User: The target is a ShKT domain-containing protein from Strongyloidoidea.

Target sequence: MPCCLETIGRNSCEEMSRTKPYAFEEKCENDPDFAIIQCCQTCQTSVKDYGLKIFKKGKKSKECFDRHAKKFCLQFLYRLGAWSGMQNNEMSCEGDSLPLAFRICRKTCGFCDRRLYINNNVSDYCKEREKKYLN

Starting minibinder: DPVADMLIDFFKKLGQDDLVAQVEEYKKQAPNLSDAQKKETIEILLDYAAHFGRKAGVDYSKLHIAYFNQ

Predicted structure:
């Protein structure tokens, strides 16, 4: 599963929460990419509980989809490259592309599997890189 | 659209020519897109900016703040 990330940066997420608190909270509740990847710490999101809620129907859940064609998303899964060639060689469902993969290839990368959230099965990316997104 | 212009400048600085072309195509098509289609397209492009910005060590957060504040 993804981990609690703050890819926009802690200071930036806190600024958005301070200046537009109602819009911020609405995104924390209703936008999985905002709640888990972009501003998770400022949203105070439990990734486990949030994932169990939004993926209650697994692959049939409303929030379980790919934003690109399945053929494109299979390149993330198999690390075959996807966009512009050279940059695609490093893109995958794991590693530095995990935040992007969660938005654009959420279903194909397997993020909708409830077992990930039941078991707290966090990706290796999250274990090694979590501090990188706190600021 | 000021966020689209910021994205073009950002991707040009990173040498991401395909993403520059995608933002430019978005700007041309935007008058014919629904609000939901514009939101989906621009948010995907913002996440590409975050991805390639992180790889290059370039700050992308201003793009996301500008979009959030629209």
């Amino acid at each position: 599963m993804p981990c609690c990330l703050e890819t926009i940066g802690r200071n930036s997420c806190e600024e958005m929460s301070r200046t537009k608190p109602y819009a911020f909270e609405e995104k924390c509740e209703n936008d999985p990419d905002f709640a888990i990847i972009q501003c998770c710490q400022t949203c105070q999101t439990s990734v486990k509980d949030y994932g169990l809620k939004i993926f209650k129907k697994g692959k049939k859940s409303k929030e379980c989809f790919d934003r690109h064609a399945k053929k494109f998303c299979l390149q993330f899964l198999y690390r075959l490259g996807a966009w512009s060639g050279m940059q695609n060689n490093e893109m995958s469902c794991e590693g530095d592309s995990l935040p992007l993969a969660f938005r654009i290839c959420r279903k194909t990368c397997g993020f909708c599997d409830r077992r990930l959230y039941i078991n707290n099965n966090v990706s290796d990316y999250c274990k090694e890189r979590e501090k990188k997104y706190l600021n | 659209d000021p966020v689209a212009d910021m994205l073009i400048d950002f991707f040009k600085k990173l040498g991401q020519d395909d993403l520059v072309a995608q933002v430019e195509e978005y700007k041309k098509q935007a008058p014919n897109l629904s609000d939901a289609q514009k939101k989906e397209t621009i948010e995907i492009l913002l996440d590409y900016a975050a991805h390639f910005g992180r790889k290059a060590g370039v700050d992308y957060s201003k793009l996301h703040i500008a979009y959030f504040n629209q």

Reply: Every structure and outcome here comes from computational prediction, not from an experiment.

User: What does K55L+Y60Q do to the starting binder?

Reply: It comes out behind in the prediction. Binder Lys55 forms a salt bridge with target Glu90, whereas leucine rests against target Asp96. Gln60 keeps Tyr60's hydrogen bond to the backbone of target Thr7 but loses the ring's packing there. Either loss could be responsible.

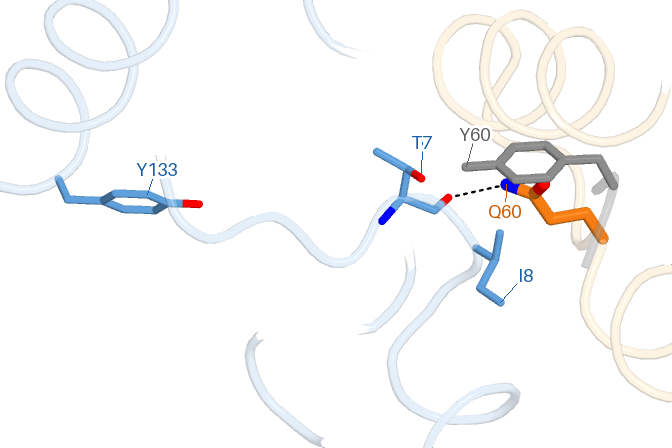
Y60Q beside target Thr7, Ile8 and Tyr133, with the old side chain gray, the new one orange and target residues blue. These views use one predicted model apiece and draw its polar contacts as dashes; the discussion ignores those that don't recur across predictions.

User: How does S61E fare?

Reply: Predicted affinity is lower. Binder Ser61 only grazes target Ile8 and Ser12, while glutamate lies against both, reaches target Gly9 and hydrogen bonds to Ser12. These added contacts do not explain the decline.

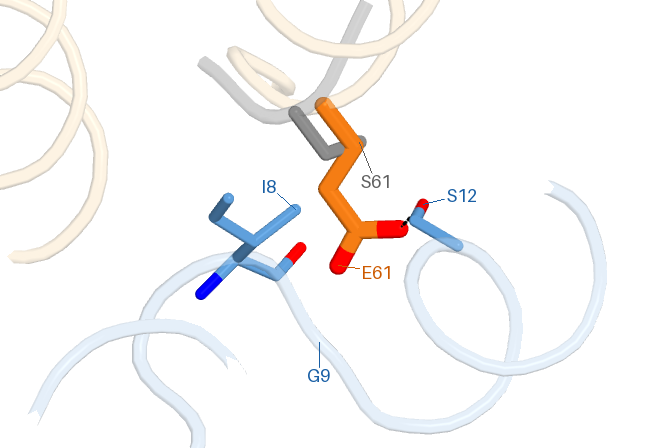
S61E with target Ile8, Gly9 and Ser12.

User: And R54S+I65Y?

Reply: The calculation strongly disfavors it. In the incumbent, the best design so far, Arg54 leans on target Tyr133 and Ile65 on target Ser12 and Met16. The variant cannot be placed reliably, so its contacts are unknown, and this step cannot separate the mutations.

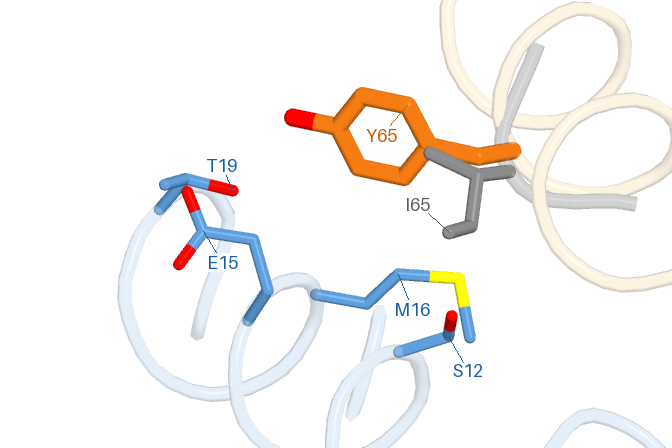
I65Y near target Ser12, Glu15, Met16 and Thr19.

User: What about R54V?

Reply: It falls far behind in the prediction. Valine gives up the contact with target Tyr133 and finds no lasting replacement, and binder Tyr48 loses its hydrogen bond to target His68. New contacts elsewhere, including binder Phe52 against target Met86, do not compensate. Arginine's reach may matter here.

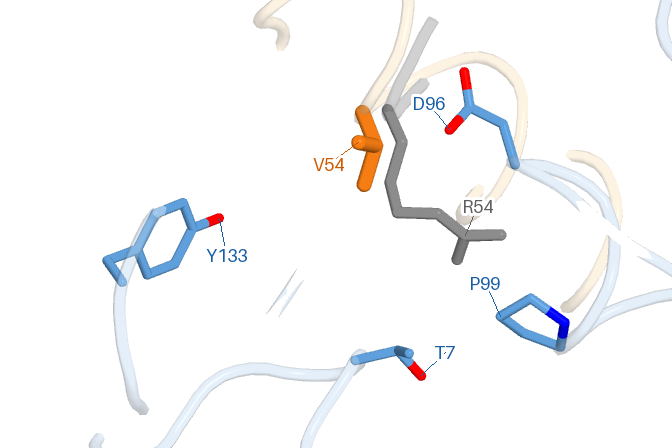
R54V with target Thr7, Asp96, Pro99 and Tyr133.

User: What happens with Q22F+Y48D?

Reply: Predicted affinity is much lower. Binder Tyr48 hydrogen bonds to target His68 and sits against Trp83 and Leu100, while binder Gln22 merely brushes that tryptophan. The variant has no dependable placement. Putting a charge into tyrosine's hydrophobic surroundings is a plausible cause, though Q22F may contribute.

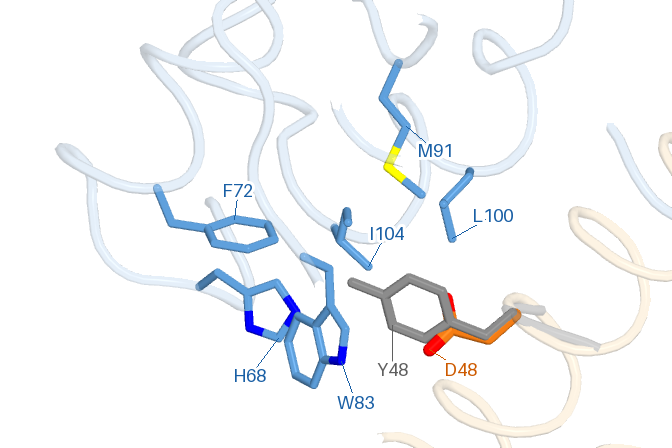
Y48D, overlaid on the earlier design's pose, among target His68, Phe72, Trp83, Met91, Leu100 and Ile104.

User: How about I65K?

Reply: It is expected to reduce affinity sharply. Binder Ile65 fits against target Ser12 and Met16, and with lysine the binding arrangement becomes uncertain. Taken with the variant containing I65Y, this suggests a preference for a compact hydrophobic side chain.

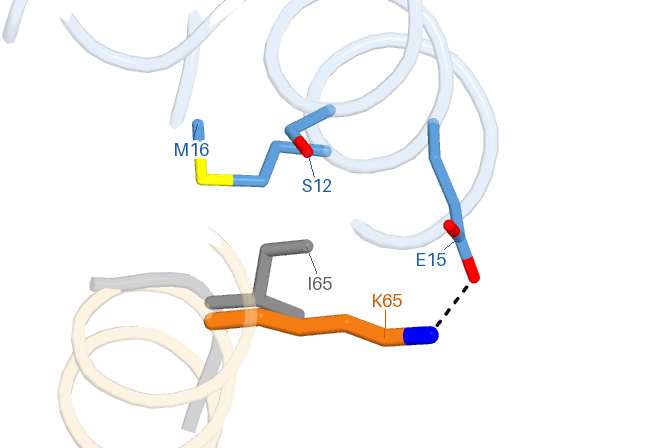
I65K beside target Ser12, Glu15 and Met16.

User: What does E40S do?

Reply: It is heavily disfavored by the calculation. Binder Glu40 only skims target Arg67, and serine makes no consistent contact. So small a contact change does not explain the drop, although attraction between opposite charges could act at a distance.

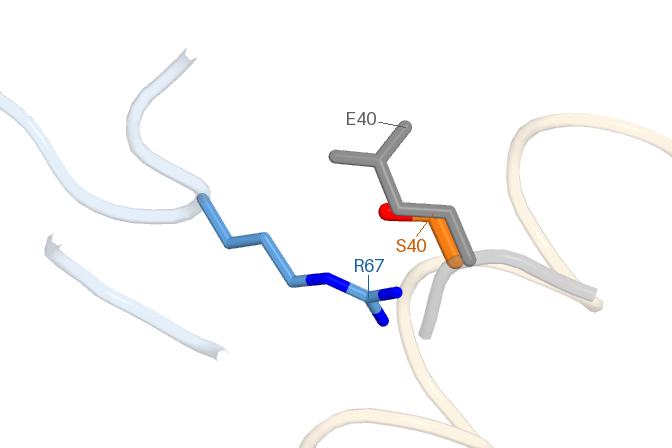
E40S next to target Arg67.

User: And D47E?

Reply: Predicted affinity is essentially unchanged, so the incumbent stays. Like binder Asp47, glutamate hydrogen bonds to target Gln38 and forms a salt bridge with target Arg103. It also reaches target Leu100 and avoids a close approach to the like charge of target Asp33, with no evident benefit.

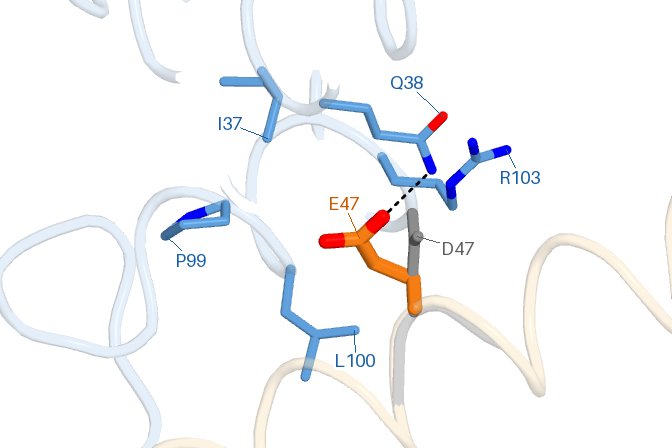
D47E with target Ile37, Gln38, Pro99, Leu100 and Arg103.

User: How does E40R compare?

Reply: It comes out far behind in the prediction. The new arginine lies along target Arg67 and hydrogen bonds to its backbone, but binder Lys55 loses its salt bridge to target Glu90. Both serine and arginine remove a negative charge near Arg67, which may be their shared problem.

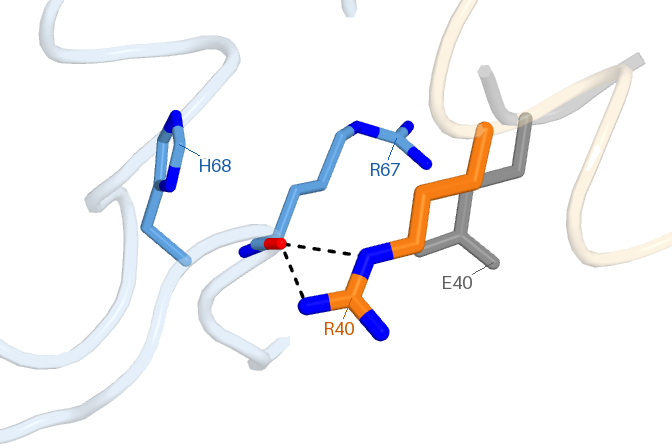
E40R beside target Arg67 and His68.

User: What about F68D?

Reply: Predicted affinity drops steeply. Binder Phe68, on helix 4, nestles among target Met16, Lys20, Ala23, Phe24 and Lys27. With aspartate, no trustworthy arrangement emerges. Despite the lysines, this patch appears to want nonpolar bulk, which their long carbon chains can help enclose.

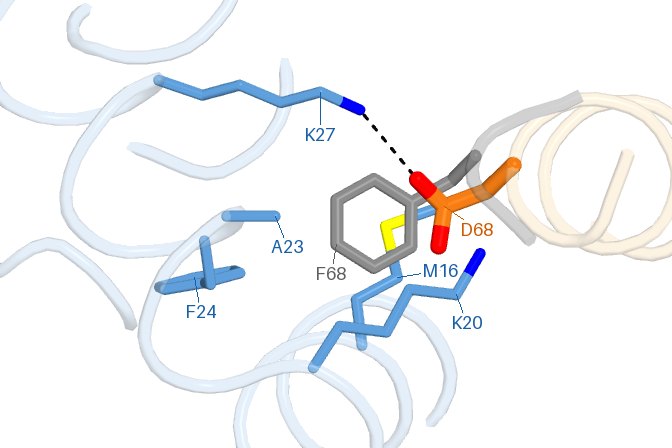
F68D among target Met16, Lys20, Ala23, Phe24 and Lys27.

User: And D47S?

Reply: It comes out ahead in the prediction and becomes the incumbent. Serine replaces the salt bridge to target Arg103 with a hydrogen bond, gives up the bond to target Gln38 and removes a negative charge near target Asp33. Binder Glu40 also settles against target Arg67. Since D47E avoids Asp33 too without gaining, being small and neutral may be what counts.

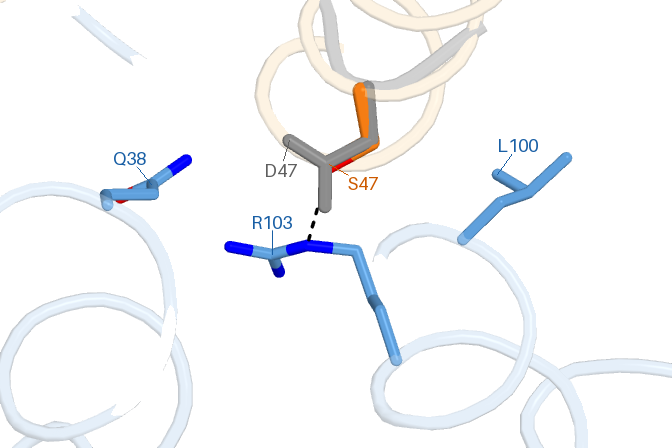
D47S with target Gln38, Leu100 and Arg103.

User: With Ser47 in place, what does E40Y+Y48L do?

Reply: The pair is expected to reduce affinity greatly. Binder Tyr40 contacts target Phe65 and Arg67 but lacks the salt bridge Glu40 now makes with that arginine. Binder Leu48 still meets target Trp83 and Leu100 but cannot supply tyrosine's hydrogen bond to His68. Binder Glu43 also switches its salt bridge from target Arg103 to Arg67. Neither mutation can be singled out.

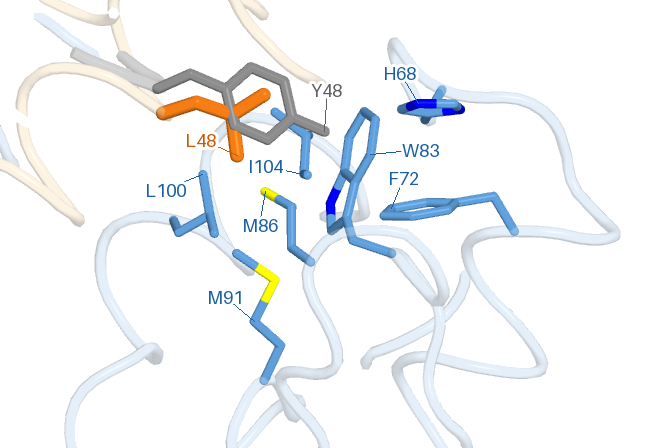
Y48L among target His68, Phe72, Trp83, Met86, Met91, Leu100 and Ile104.

User: How does Q16L+I44V fare?

Reply: It comes out about level in the prediction and is not kept. Leu16, in a binder loop, turns a glancing contact with target Met86 into packing. The shorter Val44 draws back from target Arg67, and binder Ile65 loses its packing against target Met16. These changes may cancel, or each may matter little.

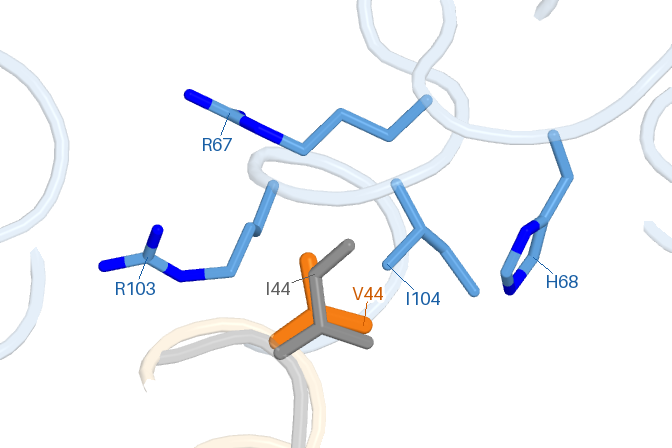
I44V near target Arg67, His68, Arg103 and Ile104.

User: What about F68L?

Reply: The calculation disfavors it by a wide margin. Of the patch around phenylalanine, leucine retains only target Met16, and binder Tyr60 loses its hold on target Thr7. Alongside F68D, this suggests that being hydrophobic is not enough and the ring's size and shape matter.

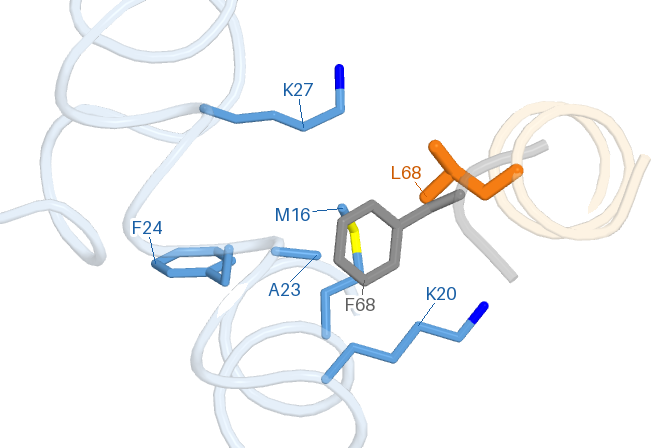
F68L with target Met16, Lys20, Ala23, Phe24 and Lys27.

User: And D18N+K55R?

Reply: Predicted affinity is lower. Binder Asp18 hardly reaches target Met86, whereas asparagine rests against Gly85 and Met86 and hydrogen bonds to the Gly85 backbone. In this incumbent, Lys55 only grazes target Asn88, and arginine is similarly loose. The contacts offer no clear reason for the result.

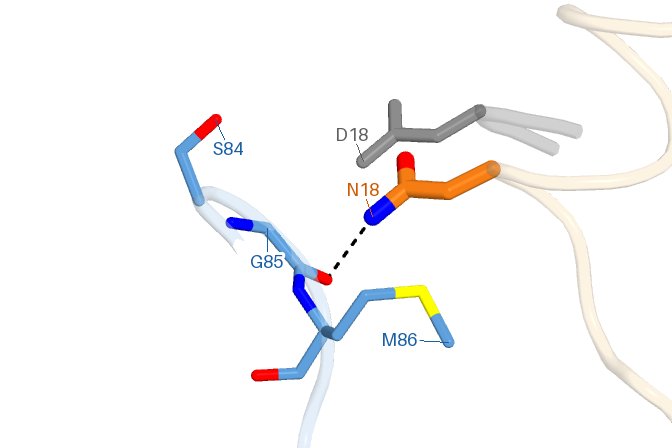
D18N beside target Ser84, Gly85 and Met86.

User: What does Q22N+I44V do?

Reply: It is favored by the calculation, and both mutations join D47S in the incumbent. Neither glutamine nor asparagine at binder position 22 holds a target contact. Val44 trades isoleucine's packing against target Arg67 for faint contact with Arg67, His68, Arg103 and Ile104. That does not explain the gain, and neither mutation is tested alone.

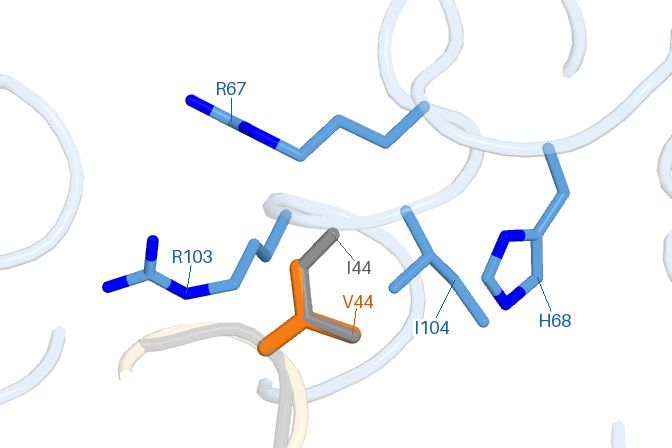
I44V with target Arg67, His68, Arg103 and Ile104.

User: How about Y60H?

Reply: It is expected to reduce affinity, so tyrosine stays. Binder Tyr60 lies against target Thr7 and hydrogen bonds to its backbone, while histidine only brushes Thr7 and Ile8. The Y60Q variant keeps the bond yet also trails, so packing may matter too, though K55L clouds that comparison.

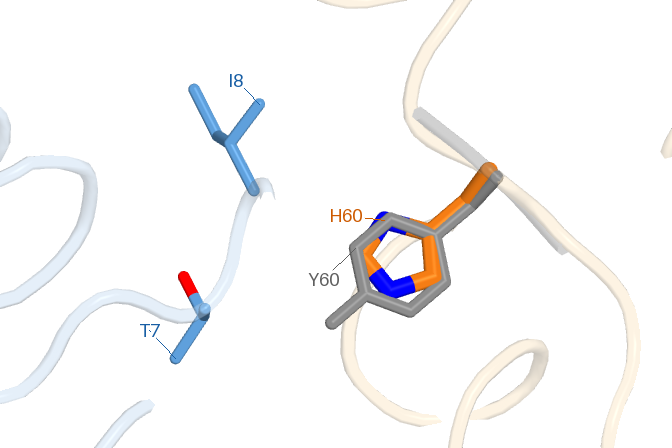
Y60H beside target Thr7 and Ile8.

User: Which design is best overall, and what does this target want from a binder?

Reply: The best carries Q22N+I44V+D47S and comes out far ahead of the start in the prediction, with a confidently modelled interface.

Its sequence: DPVADMLIDFFKKLGQDDLVANVEEYKKQAPNLSDAQKKETIEVLLSYAAHFGRKAGVDYSKLHIAYFNQ

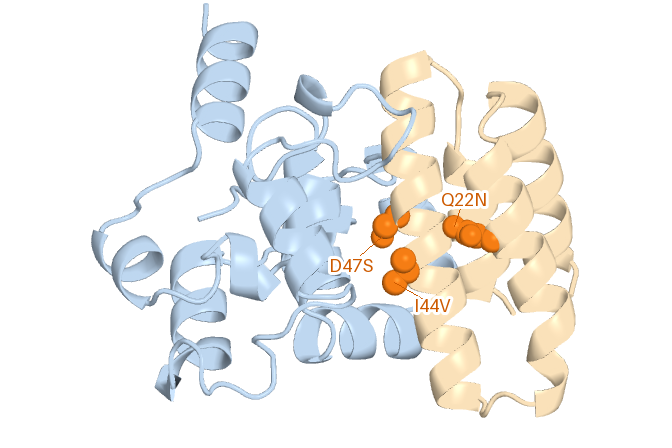
The final complex, with the target pale blue, the binder pale orange and side chains that differ from the start as orange spheres.

On binder helix 3, the predictions favor acidic Glu40 facing target Arg67, small neutral Ser47 beside target Arg103, and Tyr48, which combines a hydrogen bond to target His68 with packing against Leu100. They also favor the long Arg54, now against target Pro99, and Val44 when paired with Asn22 on helix 2. Binder Glu43 forms salt bridges with target Lys27 and Arg103, as does binder Lys55 with target Glu90, while binder His51 and Phe52 cover target Ser97, Leu100 and Met91. No step isolates those supporting contacts.

On helix 4, the predictions favor aromatic Phe68 in the patch around target Met16 and Phe24, compact hydrophobic Ile65 against target Ser12 and Met16, and Tyr60 reaching the backbone of target Thr7.

They argue against lysine at binder position 65, glutamate at 61, shortening Arg54, removing the charge of Glu40, or replacing Tyr60, Phe68 and probably Tyr48. Extra contacts alone are a poor guide, since several variants gain them and still have lower predicted affinity.